The target is ADP-ribosylation/crystallin J1 from Eubacteriales.

Target sequence: MILYRPVGTKELELIKQSEYTKYPARLPEQPIFYPVLNEKYATEIAVWNAKYNDDHKGYVTKFEIDDEYFQHFDIHTVGASYQQEIWVLAQAMEKMHQHMIGKIQVICEIYVNNSVSIF

Starting nanobody, numbered sequentially along the chain: QVKLEESGGGSVQTGGSLRLTCAASGRTSEAPVTGWFRQAPGKEREFVSGIDKFGSNKGYADSVKGRFTISRDNAKNTVDLQMNSLKPEDTAIYYCAASKSLSSLYMLSLYGYWGQGTQVTVSS

Folding the sequences together gives this model.
């Protein structure tokens, strides 16, 4: 199963430090990791987050987990039918990484200029 | 149904302060994200600030960073927006909103529940 996670610059640096093998561990006050099922939805989130974050940069990452492990999650449709996500508890992050197939890939880099959109 | 009620709006002079409160009841008390949006006359509704239900992920529009502070009280099911150093361009109707998604504080299309709004007017 292919999943996507929009990330900021700080999270991407931690991914790079892991040699693209791990997303950062969640702190107790950040108990949920919430990757999404659709590249279009992930890209929308990354654009909106870049619009409002400190450096106006965003990235779309892609990773794969085995289909049997994926079946343990409930799919949350949170808007339109393609706006689907799963919620991975912080304590389940290590197990999720063990079920990953291959490495995390950066598939899109976004920079948003707040003054004018030329596109 | 869900209910969001804003309070604390009003009129102040430039440099003044106001504190807005959003009280959630019913299912919105468990919403993953609560946000504040504003709409000035003749303008699109814009994001002001957002907070997740854990209180750990907070976001602000560039125009309000350093002046506004969002906080939540889960025991009271309230989300507050402390607005300091107010400027005339902060004049708008302020809306509390709730989202089903943890994926973005900012993305307007994810907010499905809205209050009626409270007027904030900042005079010169």
């Amino acid at each position: 199963m292919i999943l996507y996670r929009p990330v900021g610059t700080k999270e991407l640096e931690l991914i790079k430090q892991s040699e693209y093998t791990k997303y950062p561990a969640r702190l107790p006050e950040q108990p949920i990791f919430y990757p999404v099922l659709n590249e279009k939805y992930a890209t929308e989130i990354a654009v909106w987050n870049a619009k409002y974050n400190d450096d106006h940069k965003g990235y779309v990452t892609k990773f794969e987990i085995d289909d049997e492990y994926f079946q343990h999650f409930d799919i949350h449709t949170v808007g339109a039918s393609y706006q689907q996500e799963i919620w991975v508890l912080a304590q389940a992050m290590e197990k999720m990484h063990q079920h990953m197939i291959g490495k995390i890939q950066v598939i899109c880099e976004i920079y948003v200029n707040n003054s004018v959109s030329i596109f | 149904q869900v209910k969001l009620e804003e309070s604390g709006g009003g009129s102040v002079q430039t440099g003044g302060s106001l504190r807005l409160t959003c009280a959630a009841s019913g299912r919105t008390s468990e919403a993953p994200v609560t946000g504040w949006f504003r709409q000035a006359p003749g303008k699109e509704r814009e994001f002001v600030s957002g907070i997740d239900k854990f209180g750990s992920n907070k976001g602000y529009a560039d125009s309000v960073k350093g002046r506004f502070t969002i906080s939540r009280d889960n025991a009271k099911n309230t989300v507050d927006l402390q607005m300091n150093s107010l400027k005339p361009e902060d004049t708008a109707i302020y809306y509390c909103a709730a989202s089903k998604s943890l994926s973005s504080l900012y993305m307007l299309s994810l907010y499905g529940y809205w209050g009626q709004g409270t007027q904030v007017t900042v005079s010169s």

All structures and binding changes here are a computational model's predictions, not measurements.

## K100->S/S101->W

What happens when the nanobody's CDR3 loop takes K100->S/S101->W? Predicted affinity decreases sharply, and the starting design remains the parent sequence. Both original residues rest against the target's V78, and S101 also hydrogen-bonds to target Y41 and E85. The mutant cannot be placed reliably on the target. Tryptophan may be too bulky for the serine's polar niche, though either mutation could be responsible.

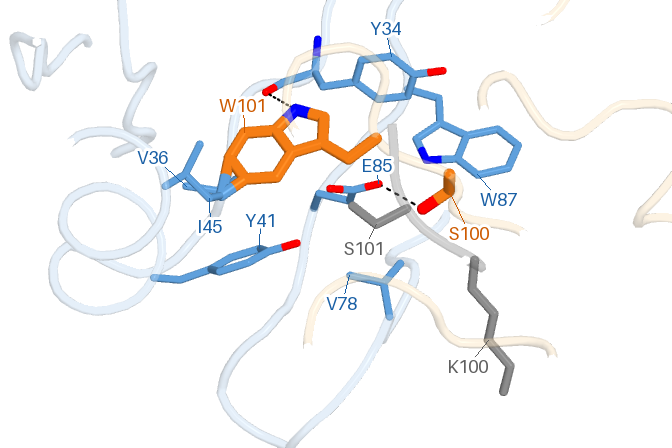
K100->S/S101->W, with old side chains in gray, new ones in orange and target residues, including Y41, V78 and E85, in blue. Dashes in these pictures mark polar contacts in a single prediction; the text goes by what most predictions agree on, which may be fewer bonds.

## S109->G

How does S109->G, farther along CDR3, fare? Predicted affinity is essentially unchanged, so the parent sequence stays. The serine only grazes the target's Q83 and glycine makes no lasting contact, suggesting that this side chain contributes little.

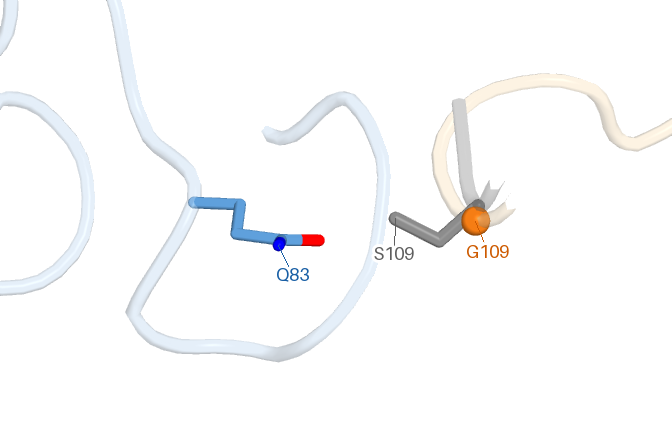
S109->G beside target Q83.

## S101->H/S103->V

What does S101->H/S103->V do in CDR3? The calculation strongly disfavors it, and it is dropped. In the parent sequence, both serines hydrogen-bond to the target's E85, with S101 also bonding to target Y41 and S103 lying against target I45. The mutant has no dependable modelled position. Trading small hydroxyl side chains for larger ones may disrupt the fit around E85.

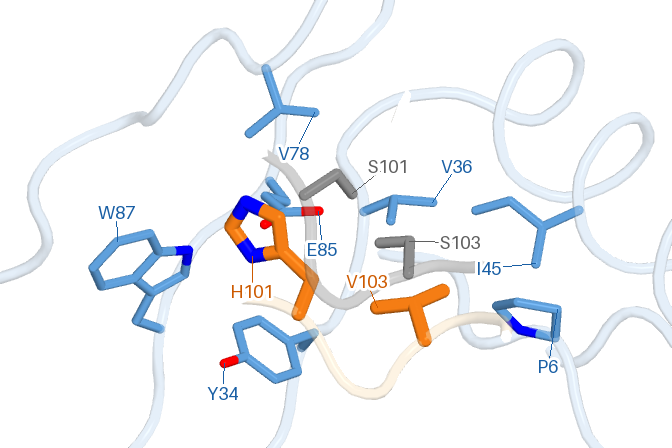
S101->H/S103->V with target Y34, I45, V78 and E85.

## S56->V

What about S56->V in CDR2? The mutant is predicted to bind about as tightly as the parent sequence and is not kept. Serine touches the target's E29 and hydrogen-bonds to its backbone. Valine gives up that bond but lies against both E29 and Q30 of the target, which may be an even trade.

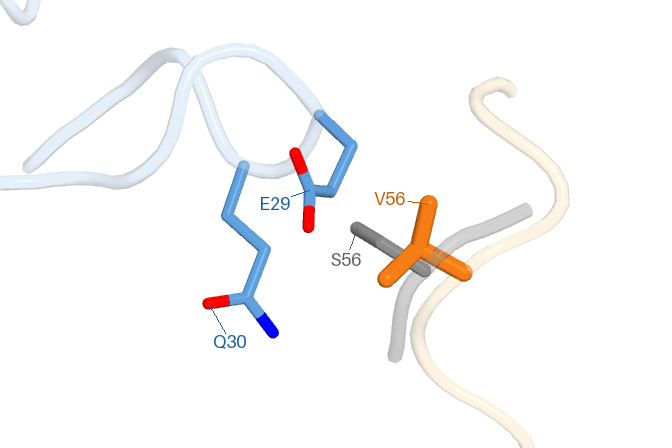
S56->V next to target E29 and Q30.

## L102->M/S103->V

How does the CDR3 pair L102->M/S103->V compare? It is predicted to bind more weakly, so neither mutation is retained. Leucine sits against a hydrophobic patch formed by the target's I32, Y34 and W87, of which methionine keeps only Y34. Valine contacts target Y34 and I45 but lacks the serine's hydrogen bond to target E85. Either the reduced packing or the change near E85 could explain the result.

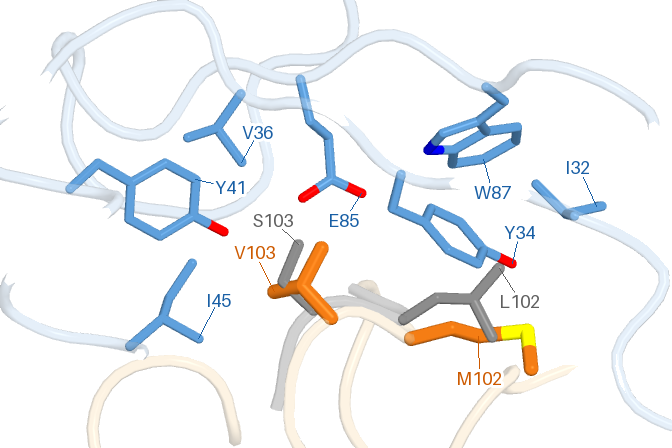
L102->M/S103->V among target I32, Y34, I45, E85 and W87.

## S56->T

What follows from S56->T? The calculation has no real preference, and serine stays. Threonine keeps a hydroxyl, and with it the hydrogen bond to the backbone of target E29, while resting against that residue as serine does. Its extra methyl group finds no new partner.

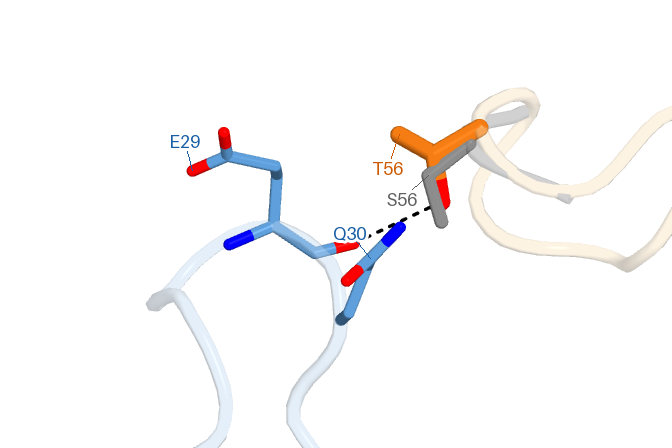
S56->T with target E29 and Q30.

## S103->A

What is the effect of S103->A in CDR3? Predicted affinity increases, and this mutant becomes the parent sequence. Serine touches the target's I45 and hydrogen-bonds to its E85. Alanine instead leans on target Y34 and bonds to E85 through its own backbone, so the hydroxyl appears dispensable.

A small nonpolar side chain may suit this partly hydrophobic spot. Valine also reaches Y34 in a disfavored mutant, which hints that size matters, although valine only appears alongside other mutations.

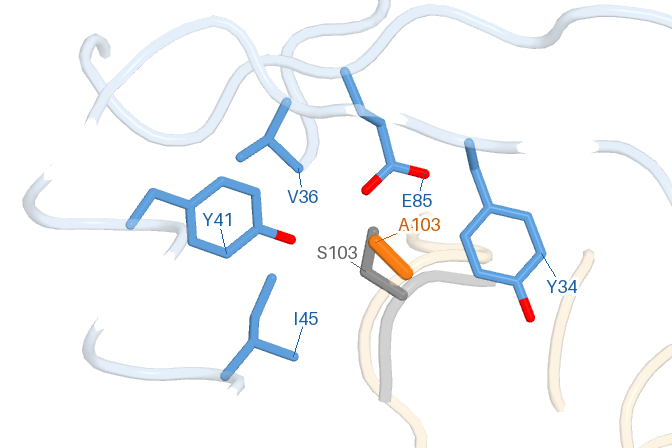
S103->A among target Y34, I45 and E85.

## S56->N/S101->T

Where does S56->N/S101->T lead? Predicted affinity decreases steeply, and the parent sequence stands. Binder S56 only brushes target Q30 in this parent's model, whereas asparagine hydrogen-bonds to the backbone of target E29. Threonine at 101 keeps the serine's contacts with target V78 and E85 but loses the bond to target Y41.

Elsewhere, binder P32 and L102 leave target W87, and L102 loses its backbone bond to E85. New hydrogen bonds from binder D62 and S104 to target N114 and N49, respectively, do not make up the difference. Threonine's branch may displace CDR3, though its effect is not isolated.

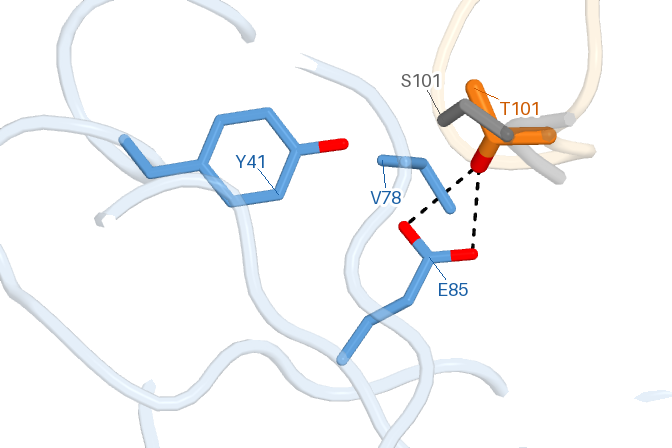
S101->T with target Y41, V78 and E85.

## D52->T/S101->N

What comes of D52->T/S101->N? This mutant is predicted to bind far more weakly and is discarded. The binder's D52, in CDR2, has no persistent target contact, while S101 bridges the target's Y41 and E85. No trustworthy arrangement emerges for the mutant. Losing that serine is the likelier cause, but D52 could matter to the nanobody's own shape.

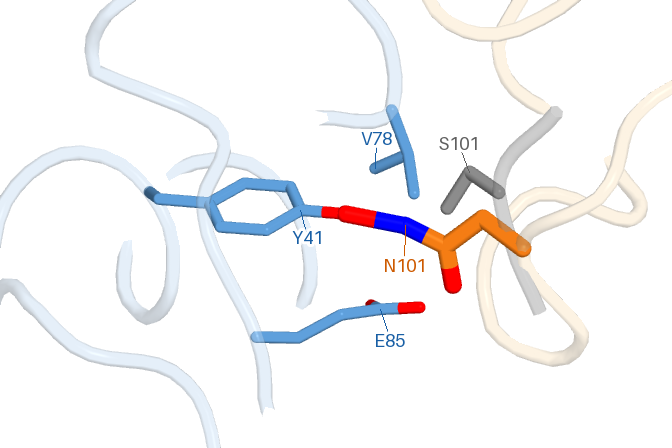
S101->N near target Y41, V78 and E85.

## P32->K/L102->F

How does P32->K/L102->F, spanning CDR1 and CDR3, turn out? It is favored by the calculation, and both mutations enter the parent sequence. Lysine lies against target W87 as proline does. Phenylalanine keeps leucine's contacts with target I32, Y34 and W87 and its backbone bond to target E85. Nearby, binder A103 gains contact with target I45 but loses its bond to E85, and binder S104 bonds to target N49.

The mutated residues keep the same partners, so their contacts do not explain the gain. An aromatic ring may fill this largely aromatic patch better, but neither mutation can be credited alone.

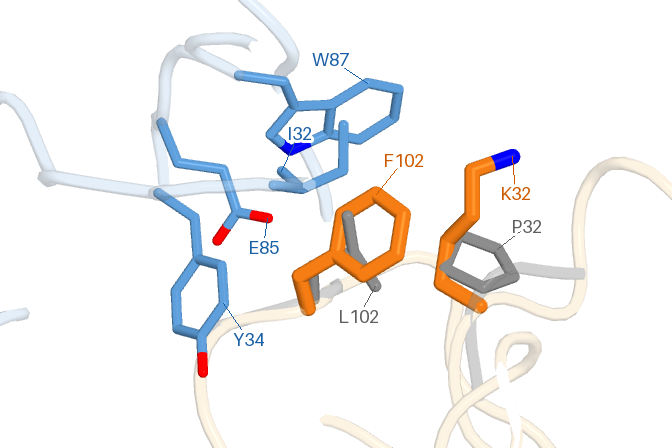
P32->K/L102->F with target I32, Y34, E85 and W87.

## S56->A

What does S56->A do on this background? Predicted affinity holds about level, and the mutation is not adopted. Alanine still touches the target's E29 but cannot make serine's hydrogen bond to its backbone, which suggests that the bond is worth little.

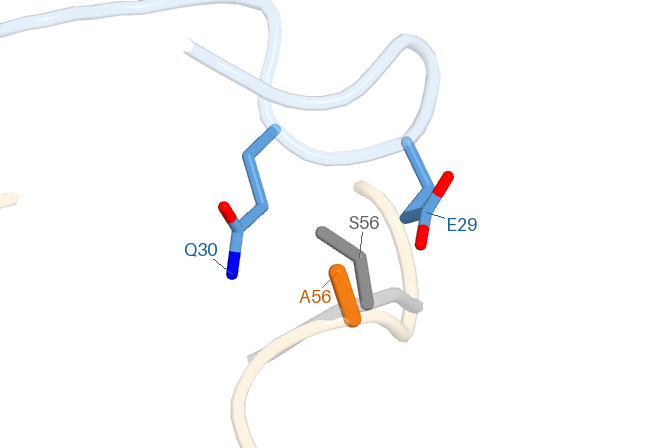
S56->A beside target E29 and Q30.

## S56->Y

And an aromatic ring there, with S56->Y? The calculation neither favors nor disfavors it, leaving the parent sequence as it is. Tyrosine loses the bond to target E29 while spreading across the target's L27, E29 and Q30. Covering more of this loop apparently brings no net benefit.

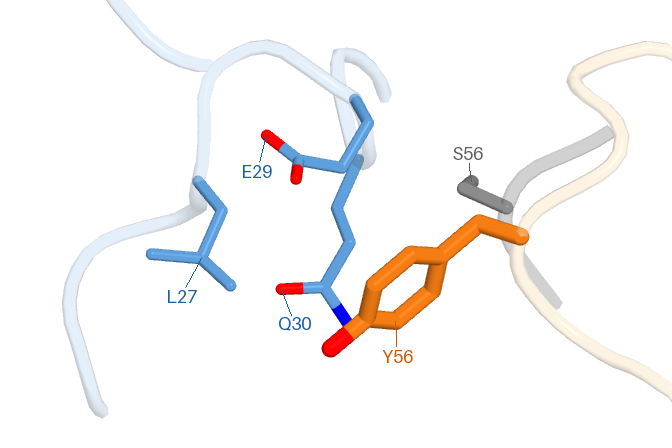
S56->Y with target L27, E29 and Q30.

## V33->L/S104->A

What happens with V33->L/S104->A? The mutant is predicted to bind more tightly and takes over as the parent sequence. Neither valine nor leucine at CDR1 position 33 holds a contact with the target. In CDR3, alanine gives up the serine's hydrogen bond to target N49 and only skims target Y41 and I45.

The new contacts appear nearby. Binder A103 shifts from target I45 to Y34 and regains its backbone bond to target E85, while binder L110 reaches target V78. The loop may be settling into a better position, through either mutation or both.

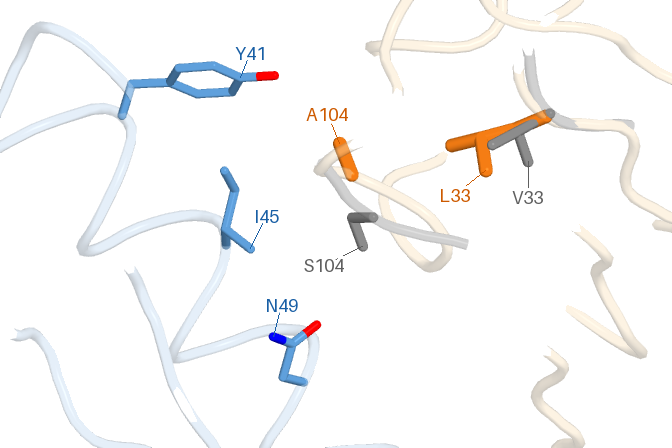
V33->L/S104->A with target Y41, I45 and N49.

## F102->Q

How does the interface respond to F102->Q? Predicted affinity decreases, so phenylalanine stays. Glutamine preserves the backbone bond to the target's E85 and the contacts with its Y34 and W87, but no longer reaches its I32. A polar amide is probably a poorer match for this hydrophobic surface than an aromatic ring.

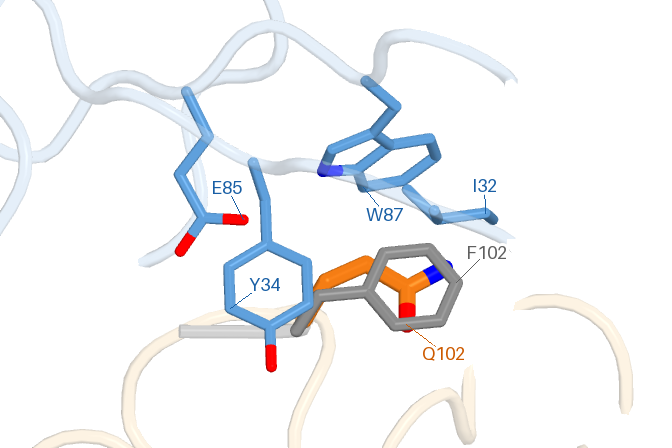
F102->Q among target I32, Y34, E85 and W87.

## K32->P/A104->S

What if K32->P/A104->S restores the starting residues at those positions? The calculation heavily disfavors the pair, and the parent sequence is kept. Proline touches target W87 just as lysine does, and serine recovers its bond to target N49. However, binder A103 slips from target Y34 to I45. In the binder's framework, A61 leaves target Y52 and D62 loses its bond to target H56.

The restored hydrogen bond seems to come with a poorer overall fit. At least one of the binder's K32 and A104 matters here, but this mutant cannot tell which.

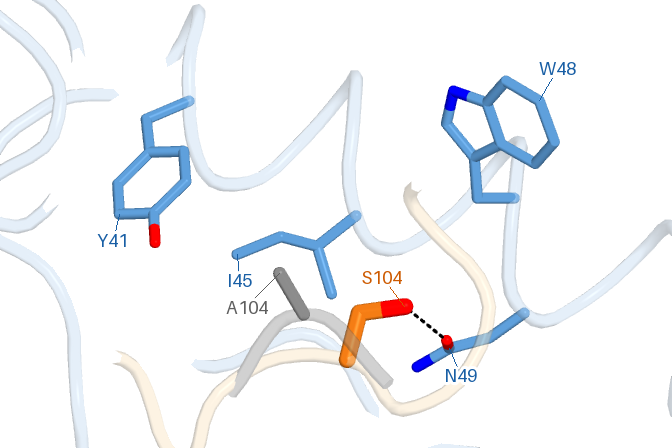
A104->S with target Y41, I45, W48 and N49.

## S56->A/F102->G

What results from S56->A/F102->G? The mutant is predicted to bind more weakly and is set aside. Alanine touches target E29 and Q30 without the serine's hydrogen bond. Glycine keeps the backbone bond to target E85 but has no side chain to cover the target's I32, Y34 and W87. Binder A103 also loses target Y34, while binder A104 settles against target I45. Since S56->A alone makes little difference on an earlier parent sequence, the missing ring is the probable cause.

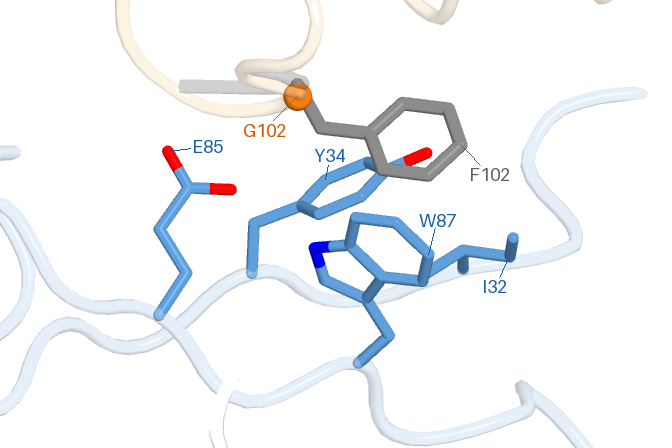
F102->G with target I32, Y34, E85 and W87.

## What does this target want from a binder?

The best design carries P32->K/V33->L/L102->F/S103->A/S104->A. It is predicted to bind far more tightly than the starting nanobody, and its interface is modelled with confidence.

Final sequence: QVKLEESGGGSVQTGGSLRLTCAASGRTSEAKLTGWFRQAPGKEREFVSGIDKFGSNKGYADSVKGRFTISRDNAKNTVDLQMNSLKPEDTAIYYCAASKSFAALYMLSLYGYWGQGTQVTVSS

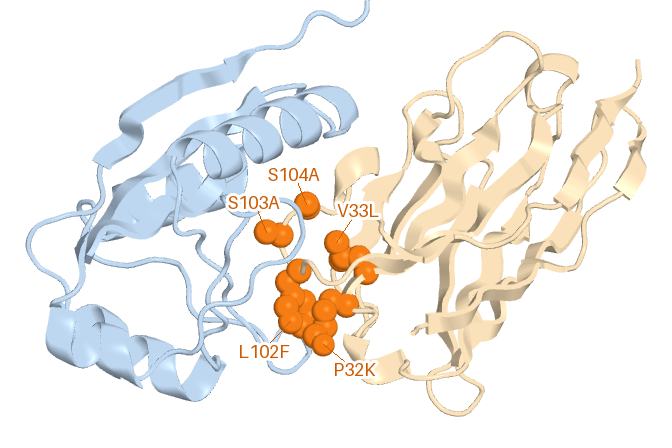
The whole final complex, with the target pale blue, the binder pale orange and side chains that differ from the start as orange spheres.

The predictions favor a CDR3 that combines small residues with a large hydrophobic one. Binder S101 hydrogen-bonds to target Y41 and E85, and binder F102 covers target I32, Y34 and W87. Alanine is favored at binder position 103, where it touches Y34 and, like F102, offers its backbone to E85. The binder's K32, lying on target W87, and its L33 and A104 belong to the favored combination, though their separate contributions are unresolved.

Other contacts come from binder positions that are never varied. Y106 lies against target W48, N49 and Y52, M107 against target E44, I45 and W48, and L110 against target Y41, V78 and Q83. In CDR2, F54 covers target P31 and I32. The framework sets F47 and A61 against target Y52, bonds D62 to target H56 and N114, and forms a salt bridge from K65 to target D54.

The predictions argue against larger residues at binder position 101: every such mutant is strongly disfavored, although each carries a second mutation. They also disfavor glutamine or glycine at 102, the mutants containing methionine at 102 or valine at 103, and the joint return to proline at 32 and serine at 104. Single substitutions at binder positions 56 and 109 make little difference. Overall, the calculation appears to reward a well-seated CDR3 more than additional side-chain hydrogen bonds.